# Antibody Fv replacements against a Kuravirus LacI family transcriptional regulator-like protein

The target is a LacI family transcriptional regulator-like protein from Kuravirus, possibly one domain of it.

Target sequence (residues unprefixed): MLRKRLGEDNISMKYYLIEYKSRFWTDAYNVVASCKKEVVDGENPIEATQKLEQSCKDAGCSYELIDIKEVS

Starting Fv (prefixes H: and L:, each chain numbered sequentially): VH: QVQLQQPGAELVMPGASVKLSCKASGYIFTVYYMHWVKQRPGEGLEWIGEILPVDDDTNDNQKFKGKATLTVDKSSSTAYMQLSSLTSEDSAVYYCARDQKMYTPYSAMAYWGQGTSVTVSS VL: DIQMTQSPSSLSASLGGKVTITCKASQDIAKLLAWYQHKPGKGPRLLIHYASTLQPGIPSRFSGSGSGRDYSFSISNLEPVDIATYYCLQSLSPPTFGAGTKLELK

A model of the two together, with the target as the first chain:
């Protein structure tokens, strides 16, 4: 059973608004690109971008950072 | 537990406007996209748009430009959709829905309101 | 915009049987496709996302497959609770739904 302690999550978690470009492969190897924004939680900007990059890999797309800022 | 509360029904006059509400609870409202979806009887589902409450950024279906306006009130965790210049084609059920995850690069609307049935009298 | 052609528009099947519904996209959507069940008076229910990933709590008799432009959704061992309208949704660009498939039992 996974336990989340309120204090640990509250102390370490921040939210980052990430603007990024995503690219998908097609049958003809054409890349479909779009600019997107997502909010990602993390302890720091590096962790947040890594989580988003992994989510993109899981969805079969590439990731290119455009902008990142902490939001509250 | 994630809940999205919508009023059950609205009866409105042609040419008027209506502002539909979607009150959210059980999660951090500001960090998830909220979607709006239209369904006319026998017509299927249409995506209207989405809003990210933290910065009020919207992505709108061009088909609904000038018809639907998405807003939020962060203090009450409530999303709104205003429909203007109502006609009989706007008579439908309107759903709000939240994405499954905070940071998914595609839409997977896992949490839905029960819908508001809008009837435009003729 | 990406058009989703969903087939058939309606179908009838027997309890315990199997049905298959298809969606064809007007372009490659890279598996960014979800399947929803919709019953009157309720909000839609997410069954499958990313073409084949079953949402938690959805029975394994629901399945999805496909890639590129061509996607399929199947229900095995049909039960009375499966009477509903089913929709695909692509989310590569502005999301668009298929026209829906109304499932009835014989």
């Amino acid at each position: 059973m996974l336990r989340k302690r309120l204090g640990e999550d509250n102390i370490s978690m921040k939210y980052y608004l990430i603007e990024y470009k995503s690219r998908f492969w097609t049958d003809a190897y054409n890349v479909v690109a779009s600019c997107k924004k997502e909010v990602v939680d993390g302890e720091n900007p590096i962790e947040a971008t890594q989580k988003l990059e992994q989510s993109c890999k899981d969805a079969g797309c590439s990731y290119e950072l455009i902008d990142i800022k902490e939001v509250s | 537990q994630v809940q999205l509360q919508q009023p059950g029904a609205e009866l409105v006059m042609p040419g008027a406007s209506v502002k539909l509400s979607c009150k959210a609870s059980g999660y951090i409202f500001t960090v998830y996209y909220m979607h709006w979806v239209k369904q006319r009887p026998g017509e299927g589902l249409e995506w209207i748009g989405e809003i990210l409450p933290v910065d009020d950024d919207t992505n709108d279906n061009q088909k609904f430009k000038g018809k639907a306006t998405l807003t939020v009130d962060k203090s009450s965790s409530t999303a709104y959709m205003q429909l203007s210049s109502l006609t009989s084609e706007d008579s439908a059920v309107y759903y709000c829905a939240r994405d499954q995850k905070m940071y998914t690069p595609y839409s997977a609307m896992a949490y839905w309101g029960q819908g508001t049935s809008v009837t435009v009298s003729s | 915009d990406i058009q989703m052609t969903q087939s058939p528009s309606s179908l009838s099947a027997s309890l315990g049987g199997k049905v298959t519904i298809t969606c064809k996209a007007s372009q490659d959507i890279a598996k960014l496709l979800a399947w929803y069940q919709h019953k009157p008076g309720k909000g839609p229910r997410l069954l499958i996302h990313y073409a084949s990933t079953l949402q938690p709590g959805i029975p394994s008799r629901f399945s999805g497959s496909g890639s590129g432009r061509d996607y399929s959704f199947s229900i095995s061992n049909l039960e009375p609770v499966d009477i509903a309208t089913y929709y695909c949704l692509q989310s590569l660009s502005p999301p668009t739904f298929g026209a829906g498939t109304k499932l009835e039992l014989k």

All structures and outcomes are computed, with a prediction model's interface score standing in for an assay.

## 1. H:Ile28Ala, L:Leu32Ile

H:Ile28 rests on Tyr15, and L:Leu32 on Phe24. The mutant scores about level with the starting design, which stays the running best. Isoleucine keeps Phe24 while alanine only grazes Tyr15, suggesting that the Tyr15 contact contributes little.

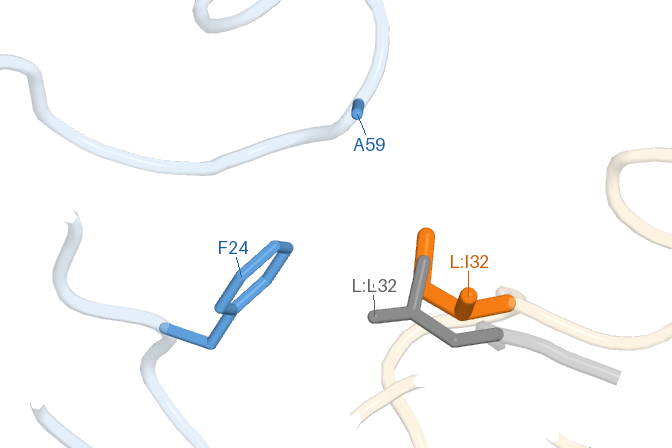
L:Leu32Ile beside Phe24 and Ala59, with the old side chain gray, the new one orange and target residues blue. Throughout, dashed lines are the polar contacts of just the one model drawn; the discussion ignores those that don't recur across predictions.

## 2. L:Leu32Met, L:Tyr50Asn

L:Leu32 touches Phe24, and L:Tyr50 touches Ala59. Predicted binding is essentially unchanged. Methionine still covers Phe24, but asparagine finds no stable partner and H:Pro105 loses Cys56. Phe24 seems to accept various hydrophobic neighbors.

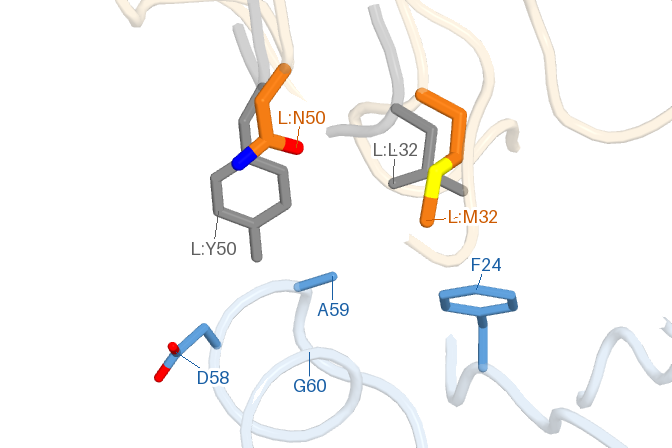
L:Leu32Met and L:Tyr50Asn with Phe24, Asp58, Ala59 and Gly60.

## 3. H:Asp55Trp, H:Tyr103Gln, H:Pro105Leu

H:Asp55 salt-bridges Lys37, while H:Tyr103 and H:Pro105 lie against the helix around Ser55. This mutant is expected to be a much weaker binder. It cannot be placed confidently, so its contacts are unknown. Losing a charge pair, an aromatic ring or proline's rigidity could each be responsible.

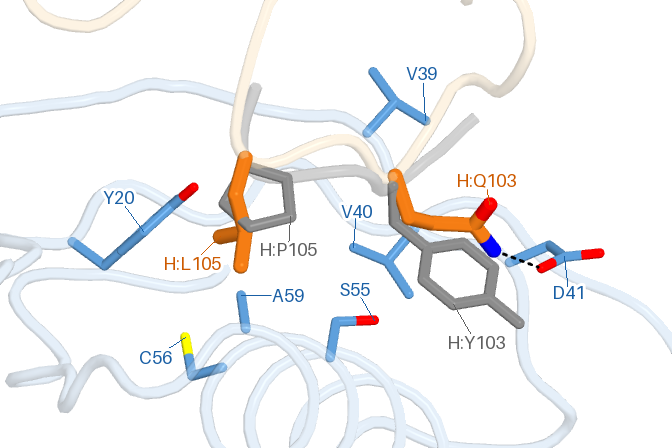
H:Pro105Leu and H:Tyr103Gln near Tyr20, Val40, Ser55 and Cys56.

## 4. H:Val54Glu, L:Leu92Glu

H:Val54 contacts Val71, and L:Leu92 contacts Val32. The score hardly moves. Both glutamates keep those partners and H:Glu54 adds Val39, though H:Met102 loses Tyr15 and Val39. Both sites are probably exposed enough to leave a charge in water.

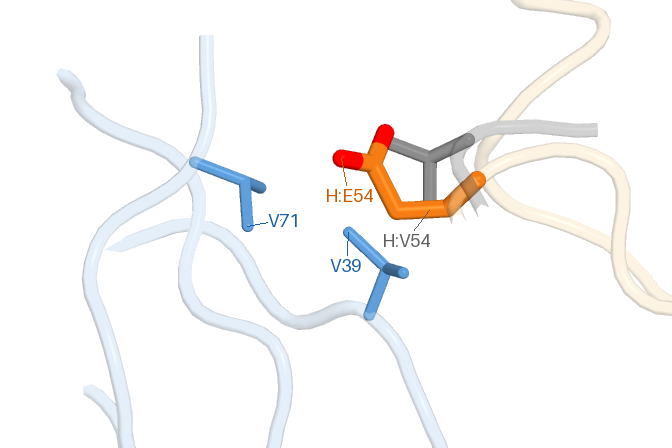
H:Val54Glu with Val39 and Val71.

## 5. H:Tyr33Leu, H:Tyr106Asn

H:Tyr33 hydrogen-bonds to the Lys37 backbone, and H:Tyr106 leans on Ala59. The pair is predicted to diminish binding sharply. No reliable pose emerges. Leucine lacks the hydroxyl for that bond, a plausible cause, although asparagine may also contribute.

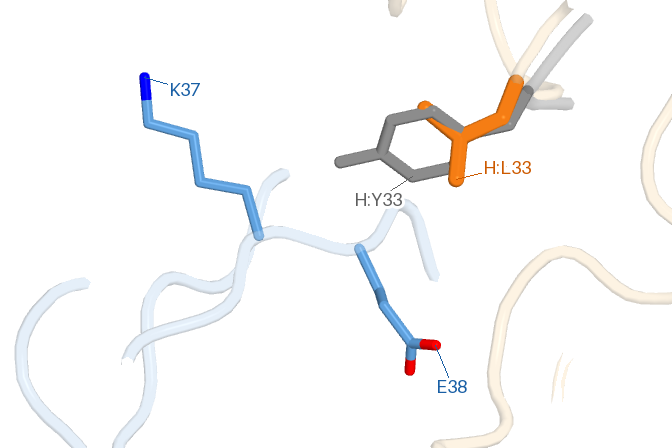
H:Tyr33Leu beside Lys37 and Glu38.

## 6. H:Tyr106Leu, L:Asp28Ser

H:Tyr106 touches Ala59, while L:Asp28 touches Thr26 and bonds to the backbone of the like-charged Asp27. Neither gain nor loss is predicted. Leucine retains Ala59, and serine bonds to the Thr26 backbone instead, apparently an even trade.

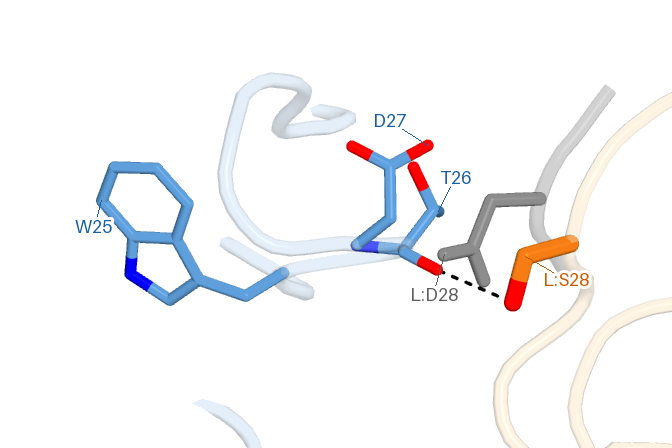
L:Asp28Ser with Trp25, Thr26 and Asp27.

## 7. H:Asp57Ser, H:Ser107Tyr

H:Asp57 forms a salt bridge with Lys37, whereas H:Ser107 has no consistent partner. The mutant is superior by the score and becomes the running best, carrying both replacements forward. Serine merely brushes Lys37, tyrosine makes no lasting contact, and L:Ala30 loses its packing against Phe24. These contacts do not explain the gain, though the bridge appears dispensable with H:Asp55 already pairing with Lys37.

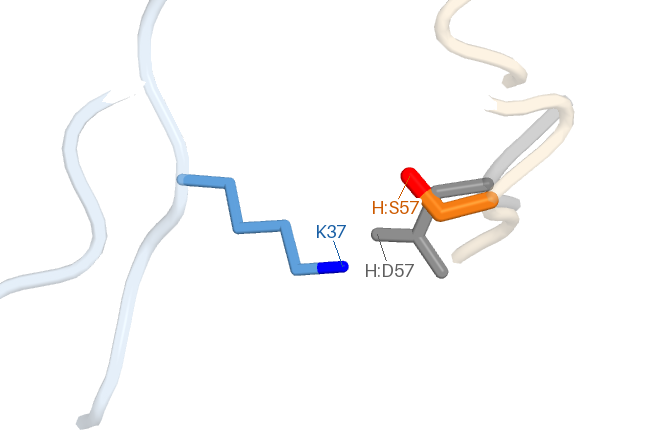
H:Asp57Ser next to Lys37.

## 8. H:Ile28Tyr, H:Tyr103Phe, L:Leu92Ile

H:Ile28 sits on Tyr15, H:Tyr103 on Val40, Lys51, Leu52 and Ser55, and L:Leu92 on Phe24 and Val32. The result is a large predicted gain, and all three replacements enter the running best.

The Fv shifts on the target. H:Tyr28 reaches Met1 and Leu2, L:Ile92 meets Val31 and Ala33, and H:Phe103 settles among Tyr20, Glu38, Leu52, Ser55 and Cys56. H:Glu50 gains a salt bridge to Lys36, and H:Asn59 a hydrogen bond to the Cys35 backbone. Without a hydroxyl to bury, the ring at H:103 may fit better between helix and strands, but no replacement is tested alone.

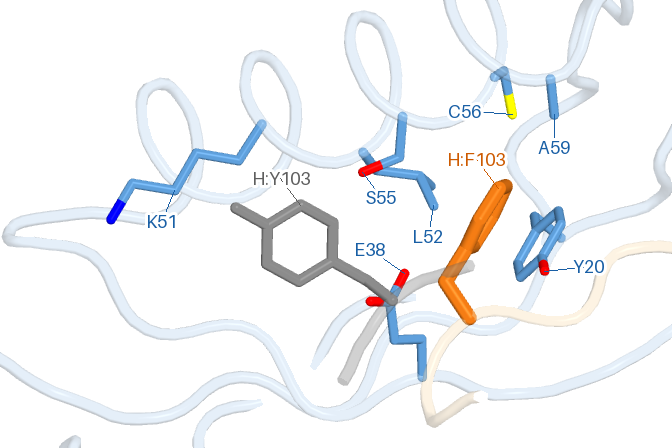
H:Tyr103Phe among Tyr20, Glu38, Leu52, Ser55 and Cys56.

## 9. H:Tyr28Thr, H:Thr104Leu, L:Leu32Gln

H:Tyr28 covers Met1 and Leu2, the H:Thr104 backbone bonds to Lys36, and L:Leu32 touches Phe24 and Ala33. The combination is expected to hurt considerably. The pose changes, with threonine bonding to Tyr15, glutamine bonding to the Ala59 backbone and leucine skimming Glu38 and Ser55. The new bonds probably cannot repay the lost H:Glu50 bridge and H:Asn59 bond.

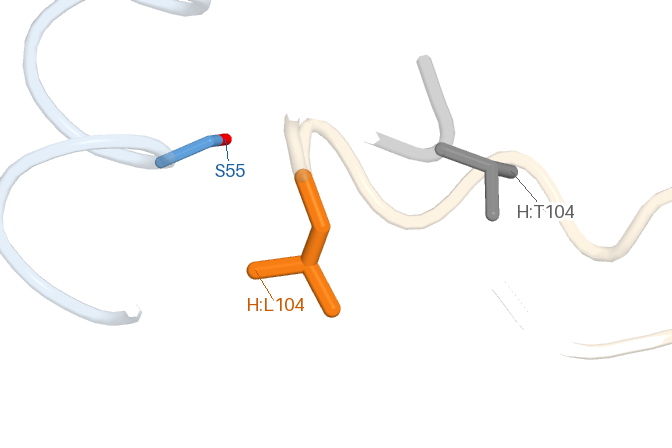
H:Thr104Leu near Ser55, with the old binder overlaid on the new pose.

## 10. H:Pro105Ser, L:Ile92Leu

H:Pro105 touches Cys61 and bonds through its backbone to Ser22 and Ser34, while L:Ile92 contacts Val31 and Ala33. By the score, this mutant is far inferior. The Fv moves, serine holds nothing steadily, leucine returns to Val32, and H:Asp99 loses its bridge to Lys36. Proline's rigidity or isoleucine's branching may help maintain the running best's pose.

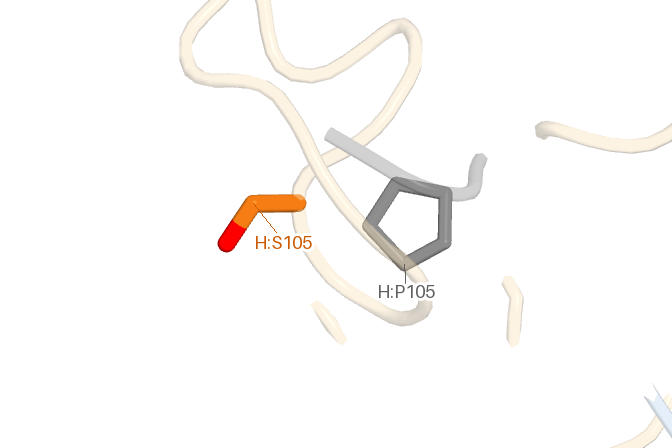
H:Pro105Ser, with the old binder overlaid on the new pose and no target residue near enough to draw.

## 11. H:Tyr28Ile, H:Lys101Pro, L:Ile92Leu

H:Tyr28 meets Met1 and Leu2, L:Ile92 meets Val31 and Ala33, and H:Lys101 has no regular partner. A large predicted loss follows. In a shifted pose, isoleucine grazes Tyr15, leucine takes Val32 and proline remains unengaged. H:Phe103 loses Tyr20, suggesting that it cannot hold the pose alone, although the new proline could also distort its loop.

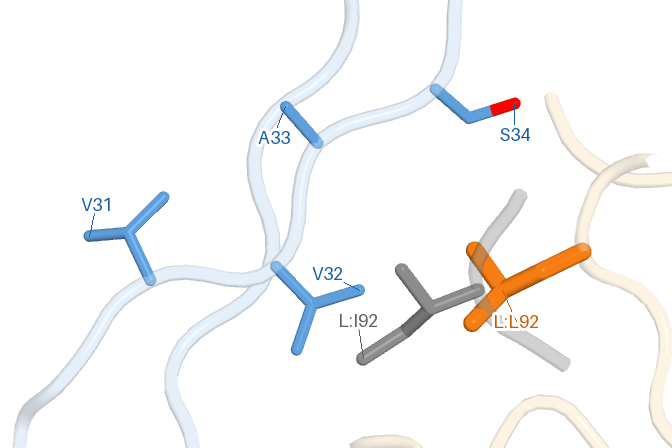
L:Ile92Leu along Val31, Val32, Ala33 and Ser34.

## 12. H:Tyr28Ile, H:Thr104Ser, L:Ala30Ser

H:Tyr28 lies on the target's N-terminus, H:Thr104 bonds to Lys36, and L:Ala30 lightly touches the Trp25 region. A much weaker binder is expected. The Fv repositions, isoleucine lands on Tyr15, both serines make only glancing contacts, and the H:Glu50 bridge breaks. Losing the tyrosine ring or threonine's methyl group may destabilize the arrangement around Lys36.

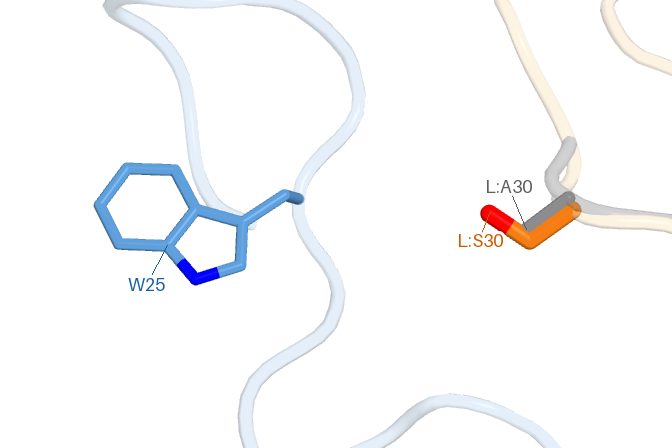
L:Ala30Ser near Trp25, with the old binder overlaid on the new pose.

## 13. H:Tyr28Phe, H:Leu52Ile

H:Tyr28 contacts Met1 and Leu2, and H:Leu52 lies against Lys37. These replacements are predicted to diminish binding greatly. Phenylalanine goes to Tyr15, isoleucine goes to Val39, and L:Ile92 loses Val31. A ring alone may not suffice at H:28, or branching nearer the backbone may suit H:52 poorly.

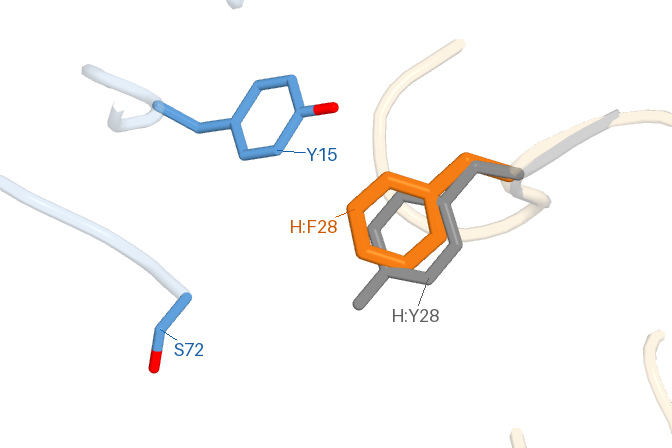
H:Tyr28Phe near Tyr15 and Ser72, with the old binder overlaid on the new pose.

## 14. H:Val54Ile, H:Thr104Asp

H:Val54 touches Leu17, and the H:Thr104 backbone bonds to Lys36. The predicted loss is large. Isoleucine adds Val71, but aspartate scarcely reaches Lys36, and H:Pro105 loses its bonds to Ser22 and Ser34. Leucine, serine and aspartate mutants all lack the H:104 bond, so threonine's shape probably helps position this backbone.

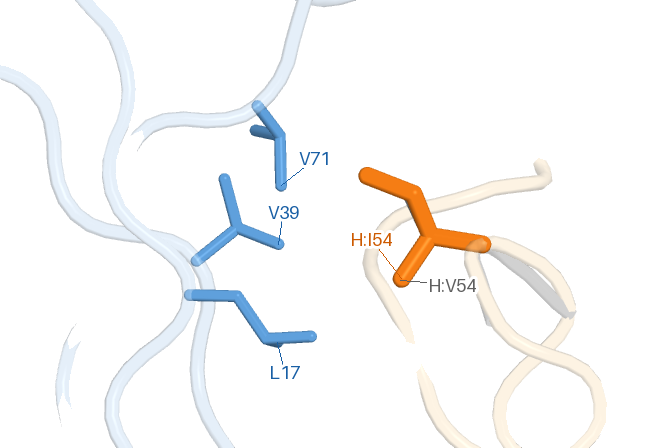
H:Val54Ile with Leu17, Val39 and Val71.

## 15. H:Tyr28Val, H:Tyr106Gln, L:Leu32Ser

H:Tyr28 rests on Met1 and Leu2, while H:Tyr106 and L:Leu32 share Phe24. The mutant scores as far inferior. Valine, glutamine and serine only skim Tyr15, Ala59 and Phe24 respectively, and the altered pose lacks the H:Glu50 bridge and H:Asn59 bond. Smaller or more polar side chains likely give up too much hydrophobic packing.

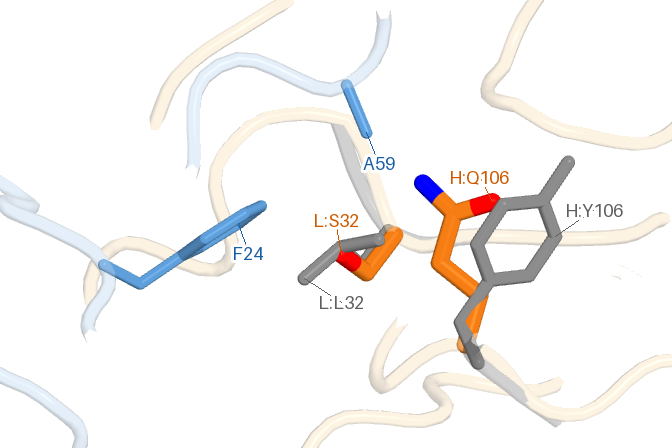
H:Tyr106Gln and L:Leu32Ser near Phe24 and Ala59, with the old binder overlaid on the new pose.

## 16. H:Val54Ala, H:Phe103Tyr

H:Val54 contacts Leu17, and H:Phe103 sits between Tyr20 and the helix. Together the replacements are expected to hurt badly. Alanine leaves Leu17, tyrosine trades Tyr20 and Cys56 for Val40 and Lys51, and H:Thr104 loses its Lys36 bond. This fits a site that disfavors the hydroxyl, although lost packing at H:54 may matter too.

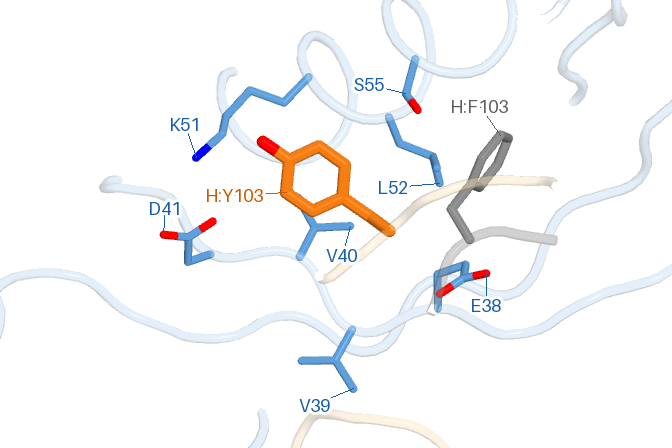
H:Phe103Tyr among Glu38, Val40, Lys51, Leu52 and Ser55.

## What the predictions favor

Mutant 8 is the overall best and is expected to be a much stronger binder than the start. It carries H:Ile28Tyr, H:Asp57Ser, H:Tyr103Phe, H:Ser107Tyr and L:Leu92Ile, and its interface is modelled confidently.

Final sequence: VH: QVQLQQPGAELVMPGASVKLSCKASGYYFTVYYMHWVKQRPGEGLEWIGEILPVDDSTNDNQKFKGKATLTVDKSSSTAYMQLSSLTSEDSAVYYCARDQKMFTPYYAMAYWGQGTSVTVSS VL: DIQMTQSPSSLSASLGGKVTITCKASQDIAKLLAWYQHKPGKGPRLLIHYASTLQPGIPSRFSGSGSGRDYSFSISNLEPVDIATYYCLQSISPPTFGAGTKLELK

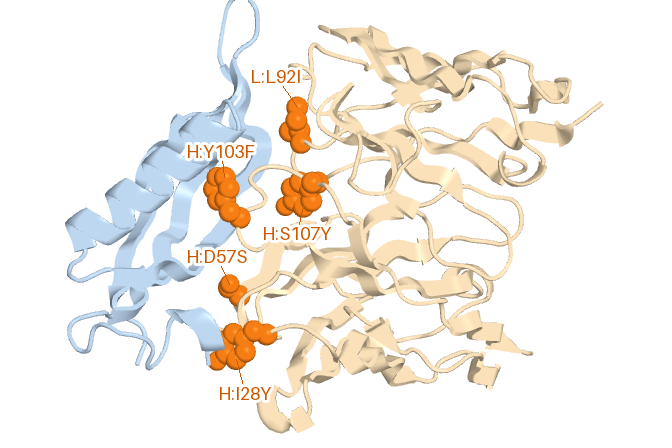
The final complex, with the target pale blue, the binder pale orange and side chains that differ from the start as orange spheres.

The predictions favor polar partners along the target strand from Ala33 to Lys37. The acids H:Glu50 and H:Asp99 pair with Lys36, and H:Asp55 with Lys37, while H:Tyr33, H:Asn59 and L:Ser93 bond to the strand's backbone. H:Thr104 and H:Pro105 appear to shape their loop for further hydrogen bonds.

Around this, they favor closely fitted packing: H:Phe103 between Tyr20 and the helix, H:Tyr28 on Met1 and Leu2, L:Ile92 on Val31 and Ala33, and hydrophobic cover for Phe24 from H:106, L:32 and L:50.

They argue against disturbing H:103 to H:105, replacing H:Tyr28 or H:Tyr33, or restoring leucine at L:92, though each of these changes is tested only alongside others. Even conservative replacements deserve caution when they draw H:28 back to Tyr15 or loosen the contacts around Lys36.